# Designing a minibinder against an ACB domain-containing protein from Onchocercidae

Target sequence: MLRCCREIMVQLTPEEELEKQYRDYKAQFEQWKEKNKNSVGTEAYDAYVKQFEAWERDVDQRREMIRAKAEIDAQEAQAAAQAKAKAAAEAKLKKEQEAEEERKKQQLEGNIHLYIKQIF

Starting minibinder: MKKSIKEIKKELKEKEEEFKKNPKKAPEILFELSDAHWYYYHNAIDEGTYTKEEKKLFKEMRKLIDKVKNN

Structure prediction before any mutation:
């Protein structure tokens, strides 16, 4: 019951799933109002409407939660990408520094070698 | 089949304990409780089986929902 058996088998986004659920329950609510229109103004009718409106407010909160999570996920993805890019740039810079040092070392060794050949 | 009042009460207590142990799960708990509340409330009203026991249960569910919302 509280686990909602619909949450697991469909590839709808959370937003699409929420809006489908909203449409289904809204249609259910509108059908009930039409079926019971002769009871408009009674305590029972008003209580039913109140309960649906409370649920609609909970749906609004759920929409806000879904949007907030999506924004957090996007921010985390951007932060992860920036961290990866920073690490890659640092690794590239370190490789470039090591390659430059090796080129300077090899050039120095080569110059010494050439000098020795010219003397001997 | 439709869950009994006893089964619903058990699940309600489980969600209340989950909320106490981990209040930051309040949004998920709220939505599970809210959807379940409307589902059972509508079915009880539409089927004409809205008993005194069900009224009491749904009031308890609403109280917990409001508690979770106001955390």
């Amino acid at each position: 019951m509280l686990r909602c058996c619909r949450e697991i088998m469909v590839q709808l986004t959370p937003e699409e799933e929420l809006e489908k659920q909203y449409r289904d329950y809204k249609a259910q609510f509108e059908q009930w109002k039409e079926k019971n229109k002769n009871s408009v103004g009674t305590e029972a009718y008003d209580a039913y409407v109140k309960q649906f409106e409370a649920w609609e407010r909970d749906v609004d909160q759920r929409r806000e939660m879904i949007r907030a999570k999506a924004e957090i996920d996007a921010q985390e993805a951007q932060a992860a990408a920036q961290a990866k890019a920073k690490a890659a740039a640092e690794a590239k810079l370190k490789k470039e520094q090591e390659a430059e040092e090796e080129r300077k070392k090899q050039q120095l060794e080569g110059n010494i070698h050439l000098y020795i050949k010219q003397i001997f | 089949m439709k869950k009994s009042i006893k089964e619903i009460k058990k699940e309600l207590k489980e969600k209340e304990e989950e909320f106490k142990k981990n209040p930051k799960k309040a949004p998920e708990i709220l939505f599970e409780l809210s959807d379940a509340h409307w589902y059972y409330y509508h079915n009880a009203i539409d089927e004409g089986t809205y008993t005194k026991e069900e009224k009491k249960l749904f009031k308890e569910m609403r109280k917990l929902i409001d508690k979770v919302k106001n955390n």

All structures and binding effects described here were computed, and none was measured.

## Helix 2 and its neighbours

The first mutant combined I8Q, E28D, Y40W and H42Q and was predicted to impair binding severely. No reliable complex emerged. Of the replaced binder residues, only H42 had been well engaged, hydrogen-bonding to target Q28 and Y48 and lying against W32. Its loss was a plausible cause, though not an isolated one.

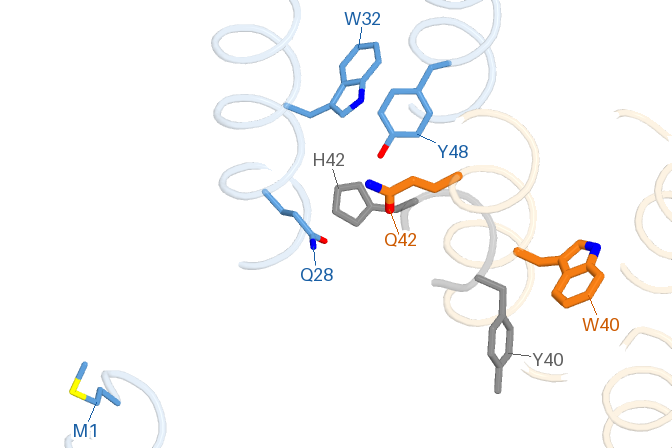
H42Q and Y40W near target M1, Q28, W32 and Y48, with old side chains gray, new ones orange and target residues blue. Only one of the repeated predictions is pictured each time, with dashes for its possible hydrogen bonds; only those that persist from model to model count as bonds in the text.

## Helix 3 and target D58

K69L alone was predicted to weaken binding greatly. Binder K69 had formed a salt bridge with target D58, which leucine cannot do, and the mutant had no dependable binding mode. The positive charge probably mattered.

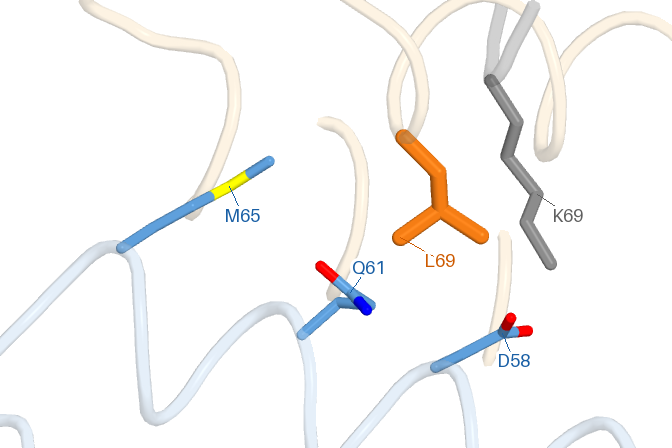
K69L with target D58, Q61 and M65.

For the binder substitution R62N, the prediction was a large impairment. The arginine had only grazed target Q51, A54 and D58, so its contacts did not explain why the placement became uncertain, although a charge near D58 may have helped.

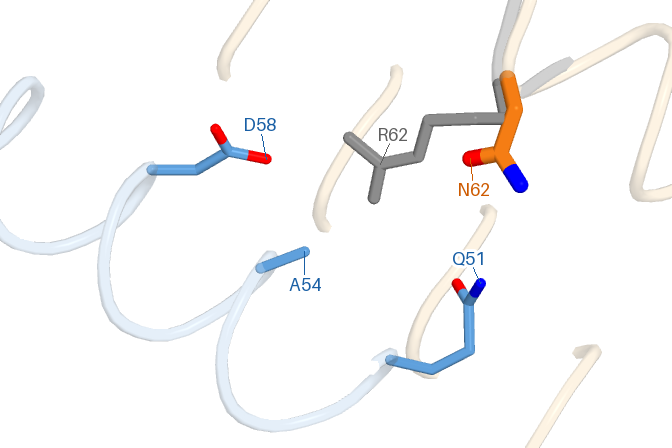
R62N, superimposed on the baseline complex, with target Q51, A54 and D58.

## The edge at target W32 and K35

D46E was predicted to improve binding greatly and became the baseline. Glutamate kept the aspartate's salt bridge with target K35 and added a hydrogen bond to W32, presumably because its extra methylene let the carboxylate reach both. Elsewhere, binder S34 lost its hydrogen bond to target D58, and binder K3 gained one to the backbone of target M1.

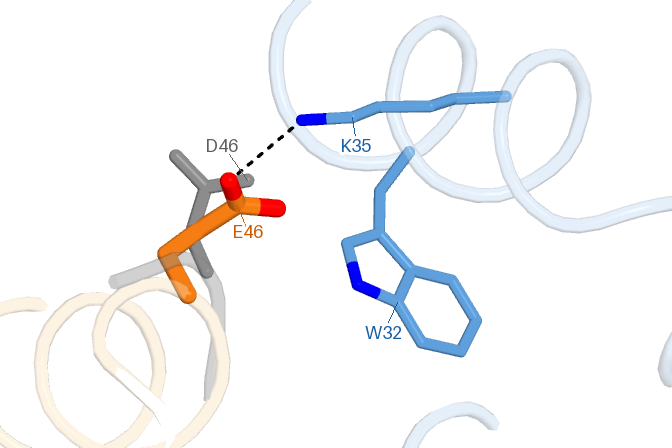
D46E with target W32 and K35.

Together, K3S, Y40I, E46I and K69E were predicted to impair binding heavily, and the complex could not be modelled with confidence. Isoleucine removed the carboxylate that served target W32 and K35, while E69 put a negative charge where lysine had paired with target D58. Either could have been costly.

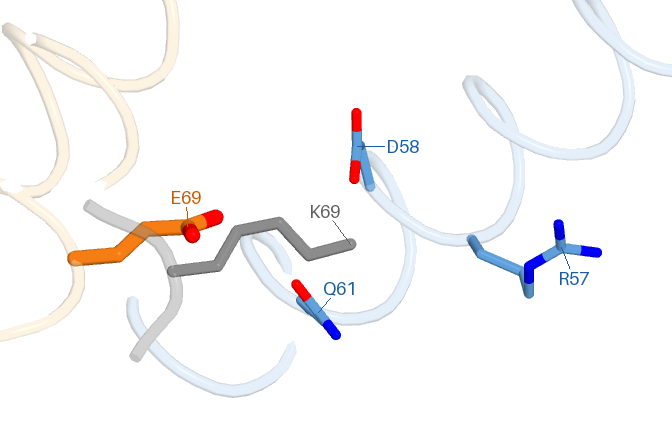
K69E with target R57, D58 and Q61.

## The aromatic face and the target's N-terminus

A mutant carrying F31L, S34I, W38F and K69L suffered a large predicted loss of binding. No trustworthy pose was found. Binder W38 had rested against target Y25, Y48, Q51, F52 and W55 and hydrogen-bonded to Q28, whereas phenylalanine is smaller and has no donor. However, K69L had already been damaging alone, so W38F could not be singled out.

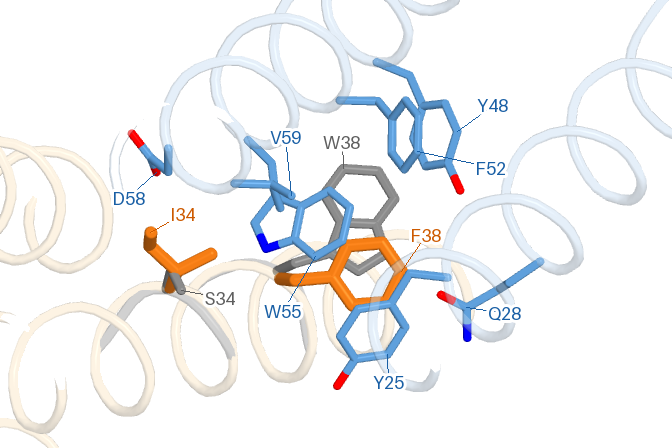
W38F and S34I, superimposed on the baseline complex, with target Y25, Q28, Y48, F52, W55, D58 and V59.

E11R, P27R, A36I and Y39Q were predicted to impair binding substantially. The binder adopted a different pose, with R27 against target I72. Binder positions 11 and 36 no longer touched target L2, and position 39 left target R3. The new contact apparently did not make up for the rearrangement.

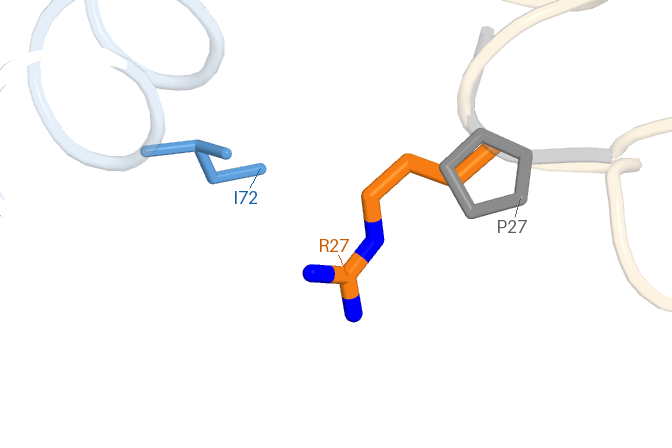
P27R with target I72, the baseline binder superimposed on the mutant's pose.

Predicted binding fell steeply with F31L, W38F, Y41A and K69L. The mutant had no well-defined placement. It shrank the aromatic side chains with which binder F31 had met target E17, Q21 and R62, and W38 and Y41 had covered target Y48 and Q51. Lost packing was a reasonable suspect, again confounded by K69L.

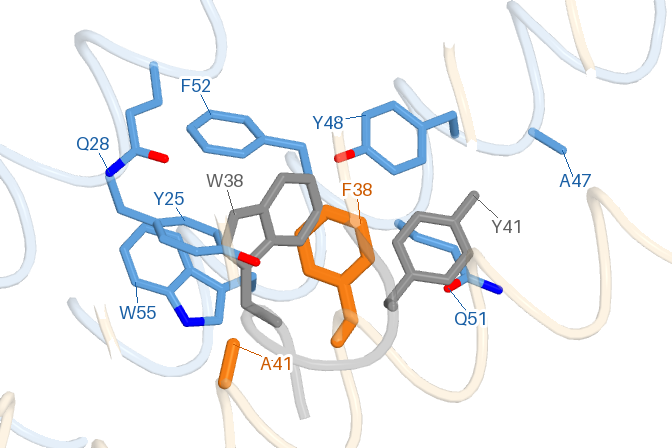
W38F and Y41A with target Y25, Q28, A47, Y48, Q51, F52 and W55.

The combination K3R, L30V, F31M and Y41R was predicted to impair binding sharply. Binder V30 merely brushed target D58 and Q61, whereas leucine had packed against R62 and M65. M31 met target V59 and R62, R41 kept Q51 but lost Y48, and R3 had no stable partner. Binder S34 and D35 gained polar contacts, which seemingly could not offset the poorer packing.

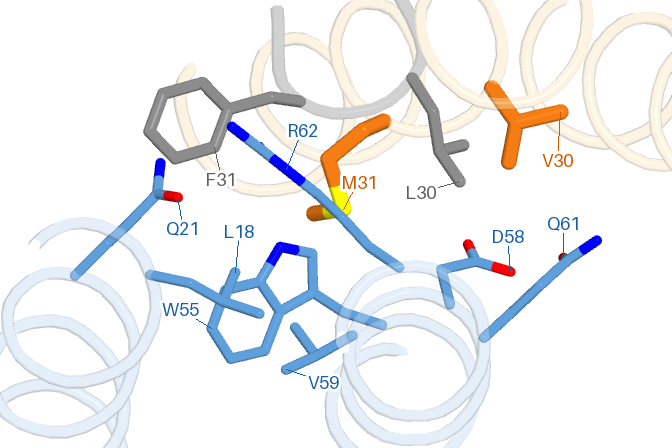
F31M and L30V with target L18, Q21, W55, D58, V59, Q61 and R62.

With E32N, L33R, R62G and K69R, binding was predicted to be much weaker. The binder's position became unclear. Its L33 had packed against target L2, and its R62 and K69 had both formed salt bridges with target D58. Glycine removed one of those charges and may have loosened helix 3, while the merit of arginine at 69 remained unresolved.

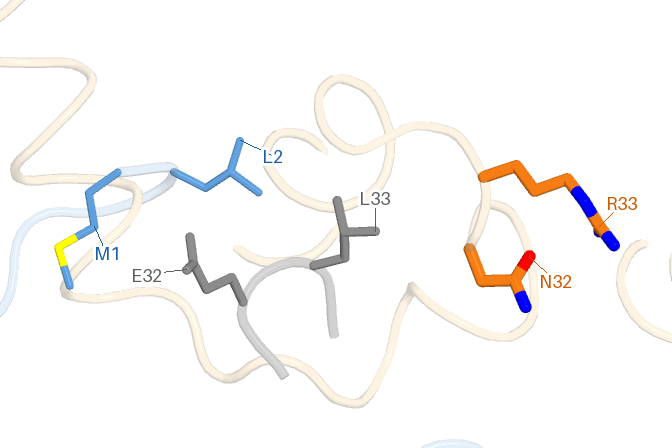
L33R and E32N, superimposed on the baseline complex, with target M1 and L2.

Y39T, Y41V, H42F and V68F brought a major predicted impairment. No credible complex was obtained. Valine removed the ring that had lain on target Y48 and Q51, and phenylalanine could not reproduce the hydrogen bonds from binder H42 to target Q28 and Y48. Both changes plausibly harmed the same patch.

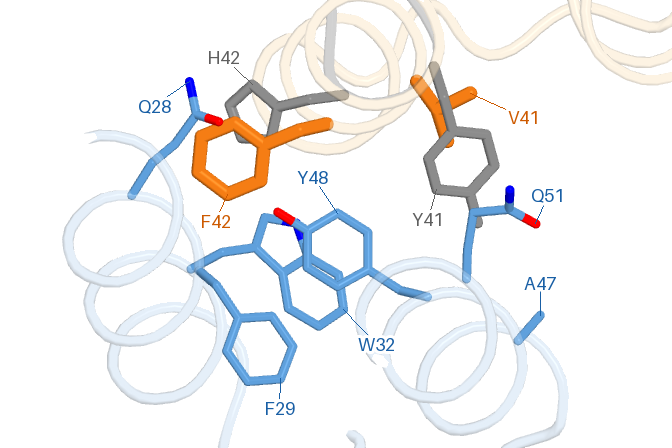
H42F and Y41V, superimposed on the baseline complex, with target Q28, F29, W32, A47, Y48 and Q51.

## Helix 2 from target M65 to Y48

L30F, D35N, Y41F and E54H were together predicted to improve binding, and this mutant became the baseline, retaining D46E. Binder F30 extended the leucine's packing on target R62 and M65 to D58 and Q61. N35 gave up the aspartate's salt bridge with target R3, but lay against Q21 and Y25, with a backbone hydrogen bond to Y25 and a hydrogen bond to W55.

Binder F41 preserved the packing on target Y48 and Q51, suggesting that the hydroxyl was dispensable, and H54 made no lasting contact. Binder F31 gained target L18 and V59, and S34 regained its hydrogen bond to D58, while several contacts with the target's N-terminus disappeared. Fuller packing along the target's helices may explain the gain, but no single substitution could be credited.

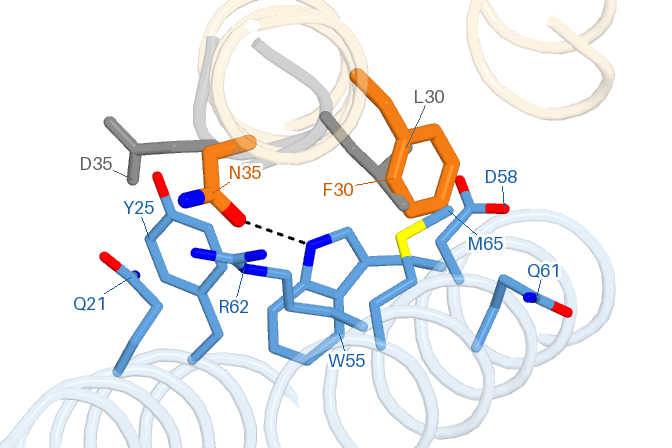
D35N and L30F with target Q21, Y25, W55, D58, Q61, R62 and M65.

The mutant with E28Q, F31W, W38L and H42S was predicted to impair binding. Binder W31 traded target Q21 for W55, and position 28 remained marginal. L38 kept target Y25, F52 and W55 but lost Y48, Q51 and the hydrogen bond to Q28. S42 touched Y48 without the histidine's hydrogen bonds. Leaving target Q28 without these partners probably contributed.

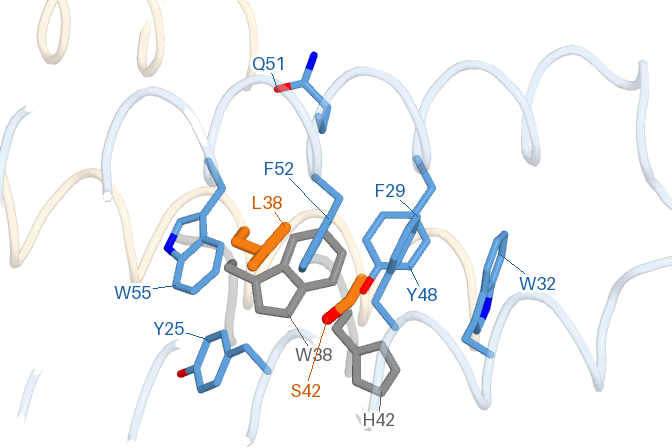
W38L and H42S with target Y25, F29, W32, Y48, Q51, F52 and W55.

A large drop in predicted binding followed P27Y, Y39F, F41N and K69A. Binder Y27 added target I66 to its contact with M65, but N41 lost Y48, A69 scarcely reached Q61, and F39 had no stable partner. Binder N35 also lost its packing on target Q21 and Y25. These losses appeared to outweigh the extra contact.

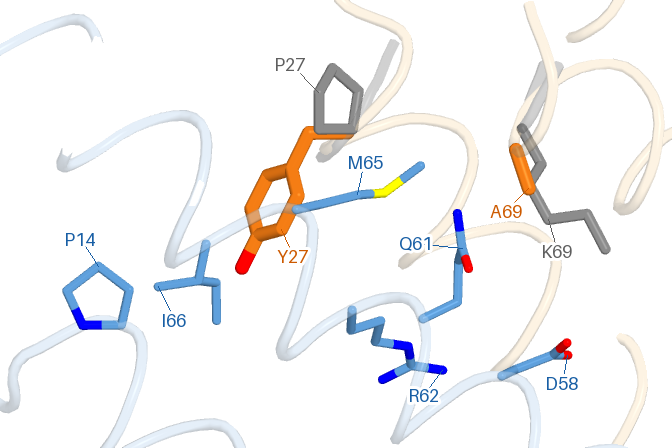
P27Y and K69A with target P14, D58, Q61, R62, M65 and I66.

E28Q, F31Q, S34Y and N35M were predicted to impair binding drastically. The modelled pose was unreliable. Glutamine replaced a ring that had packed against target L18, Q21, V59 and R62, and methionine removed the asparagine's polar amide. Tyrosine may also have been too bulky where binder S34 had hydrogen-bonded to target D58.

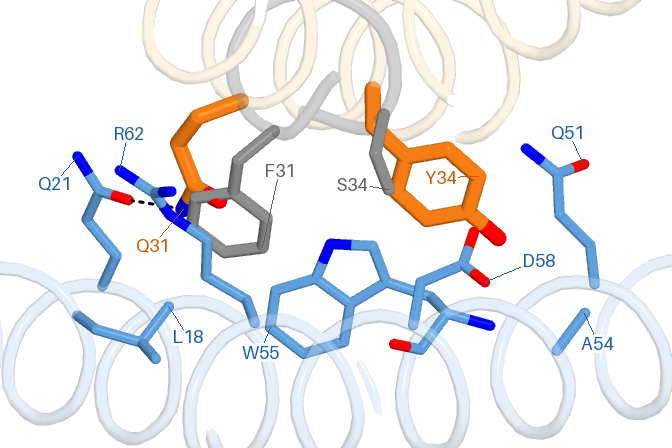
F31Q and S34Y with target L18, Q21, Q51, A54, W55, D58 and R62.

For P27I, S34P, H37Q and F41K, the predicted impairment was also large. Binder Q37 gained a hydrogen bond to target Q51, but I27 lost M65, K41 lost Y48, and P34 touched D58 without hydrogen-bonding. Binder F31 moved from target L18, Q21 and V59 toward M65 and I66. A proline in mid-helix may have encouraged this shift.

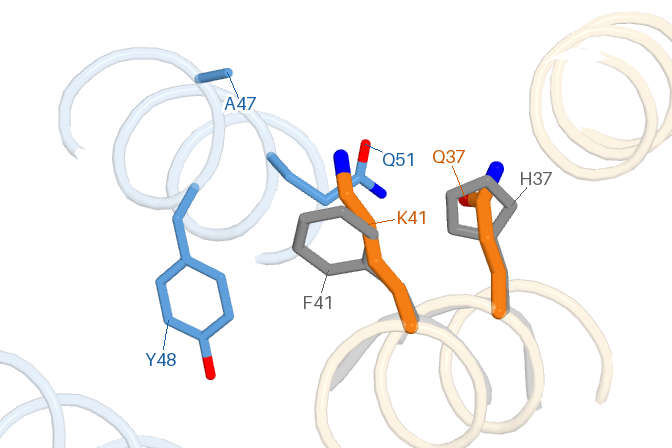
F41K and H37Q with target A47, Y48 and Q51.

Introducing E28V, Y39R, F41H and R62F was predicted to weaken binding greatly. The mutant could not be placed with confidence. Binder R62 had supplied the baseline's salt bridge to target D58, which phenylalanine cannot form, and histidine offered target Y48 a smaller, more polar ring. Positions 28 and 39 had made only glancing contacts.

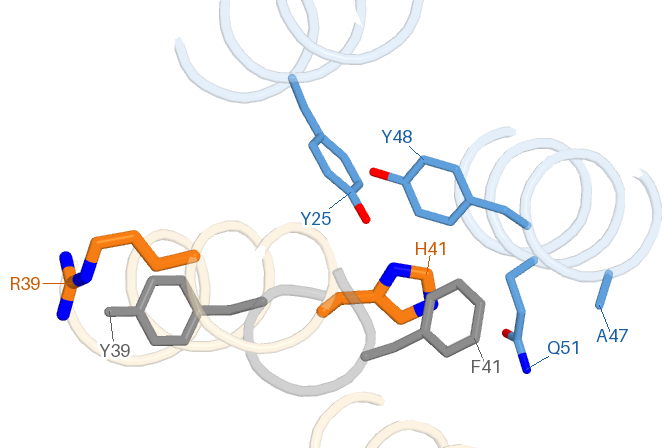
F41H and Y39R with target Y25, A47, Y48 and Q51.

H42F by itself was predicted to impair binding. Phenylalanine packed against target Q28 and Y48 but lost the hydrogen bonds to both. Binder N35 also lost its contacts with target Y25, although binder K69 regained its salt bridge with target D58. Position 42 thus seemed to need hydrogen bonding as well as a ring.

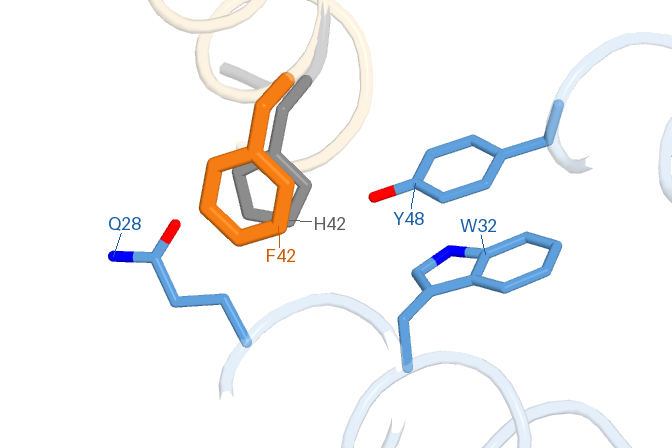
H42F with target Q28, W32 and Y48.

## The interface as a whole

The best design carried L30F, D35N, Y41F, D46E and E54H. It had a confidently modelled interface and was predicted to bind far better than the starting minibinder.

Final sequence: MKKSIKEIKKELKEKEEEFKKNPKKAPEIFFELSNAHWYYFHNAIEEGTYTKEHKKLFKEMRKLIDKVKNN

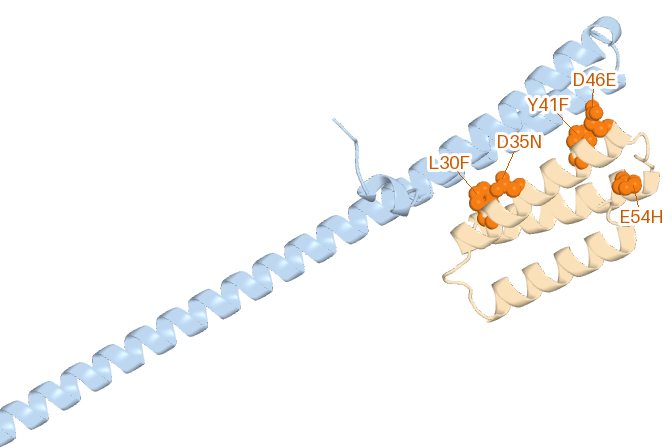
The final complex, with the target pale blue, the binder pale orange and side chains that differ from the start as orange spheres.

The predictions favored an interface carried by binder helix 2. Phenylalanines at 30 and 31 covered the target surface around L18, V59, R62 and M65, while W38, F41 and I45 packed against the aromatic patch of target Y25, W32, Y48, F52 and W55. Small, polar S34 suited target D58, and N35 suited Y25 and W55. The evidence for these choices came from modelled contacts and combined substitutions.

Single substitutions gave firmer guidance. The predictions favored glutamate over aspartate at binder position 46, within reach of target W32 and K35, and histidine over phenylalanine at 42, facing target Q28 and Y48. They also favored keeping binder R62 and K69 positively charged near target D58. They argued against removing those charges and, less directly, against shrinking the central aromatics, placing polar side chains at 41, or putting a bulky residue or proline at 34.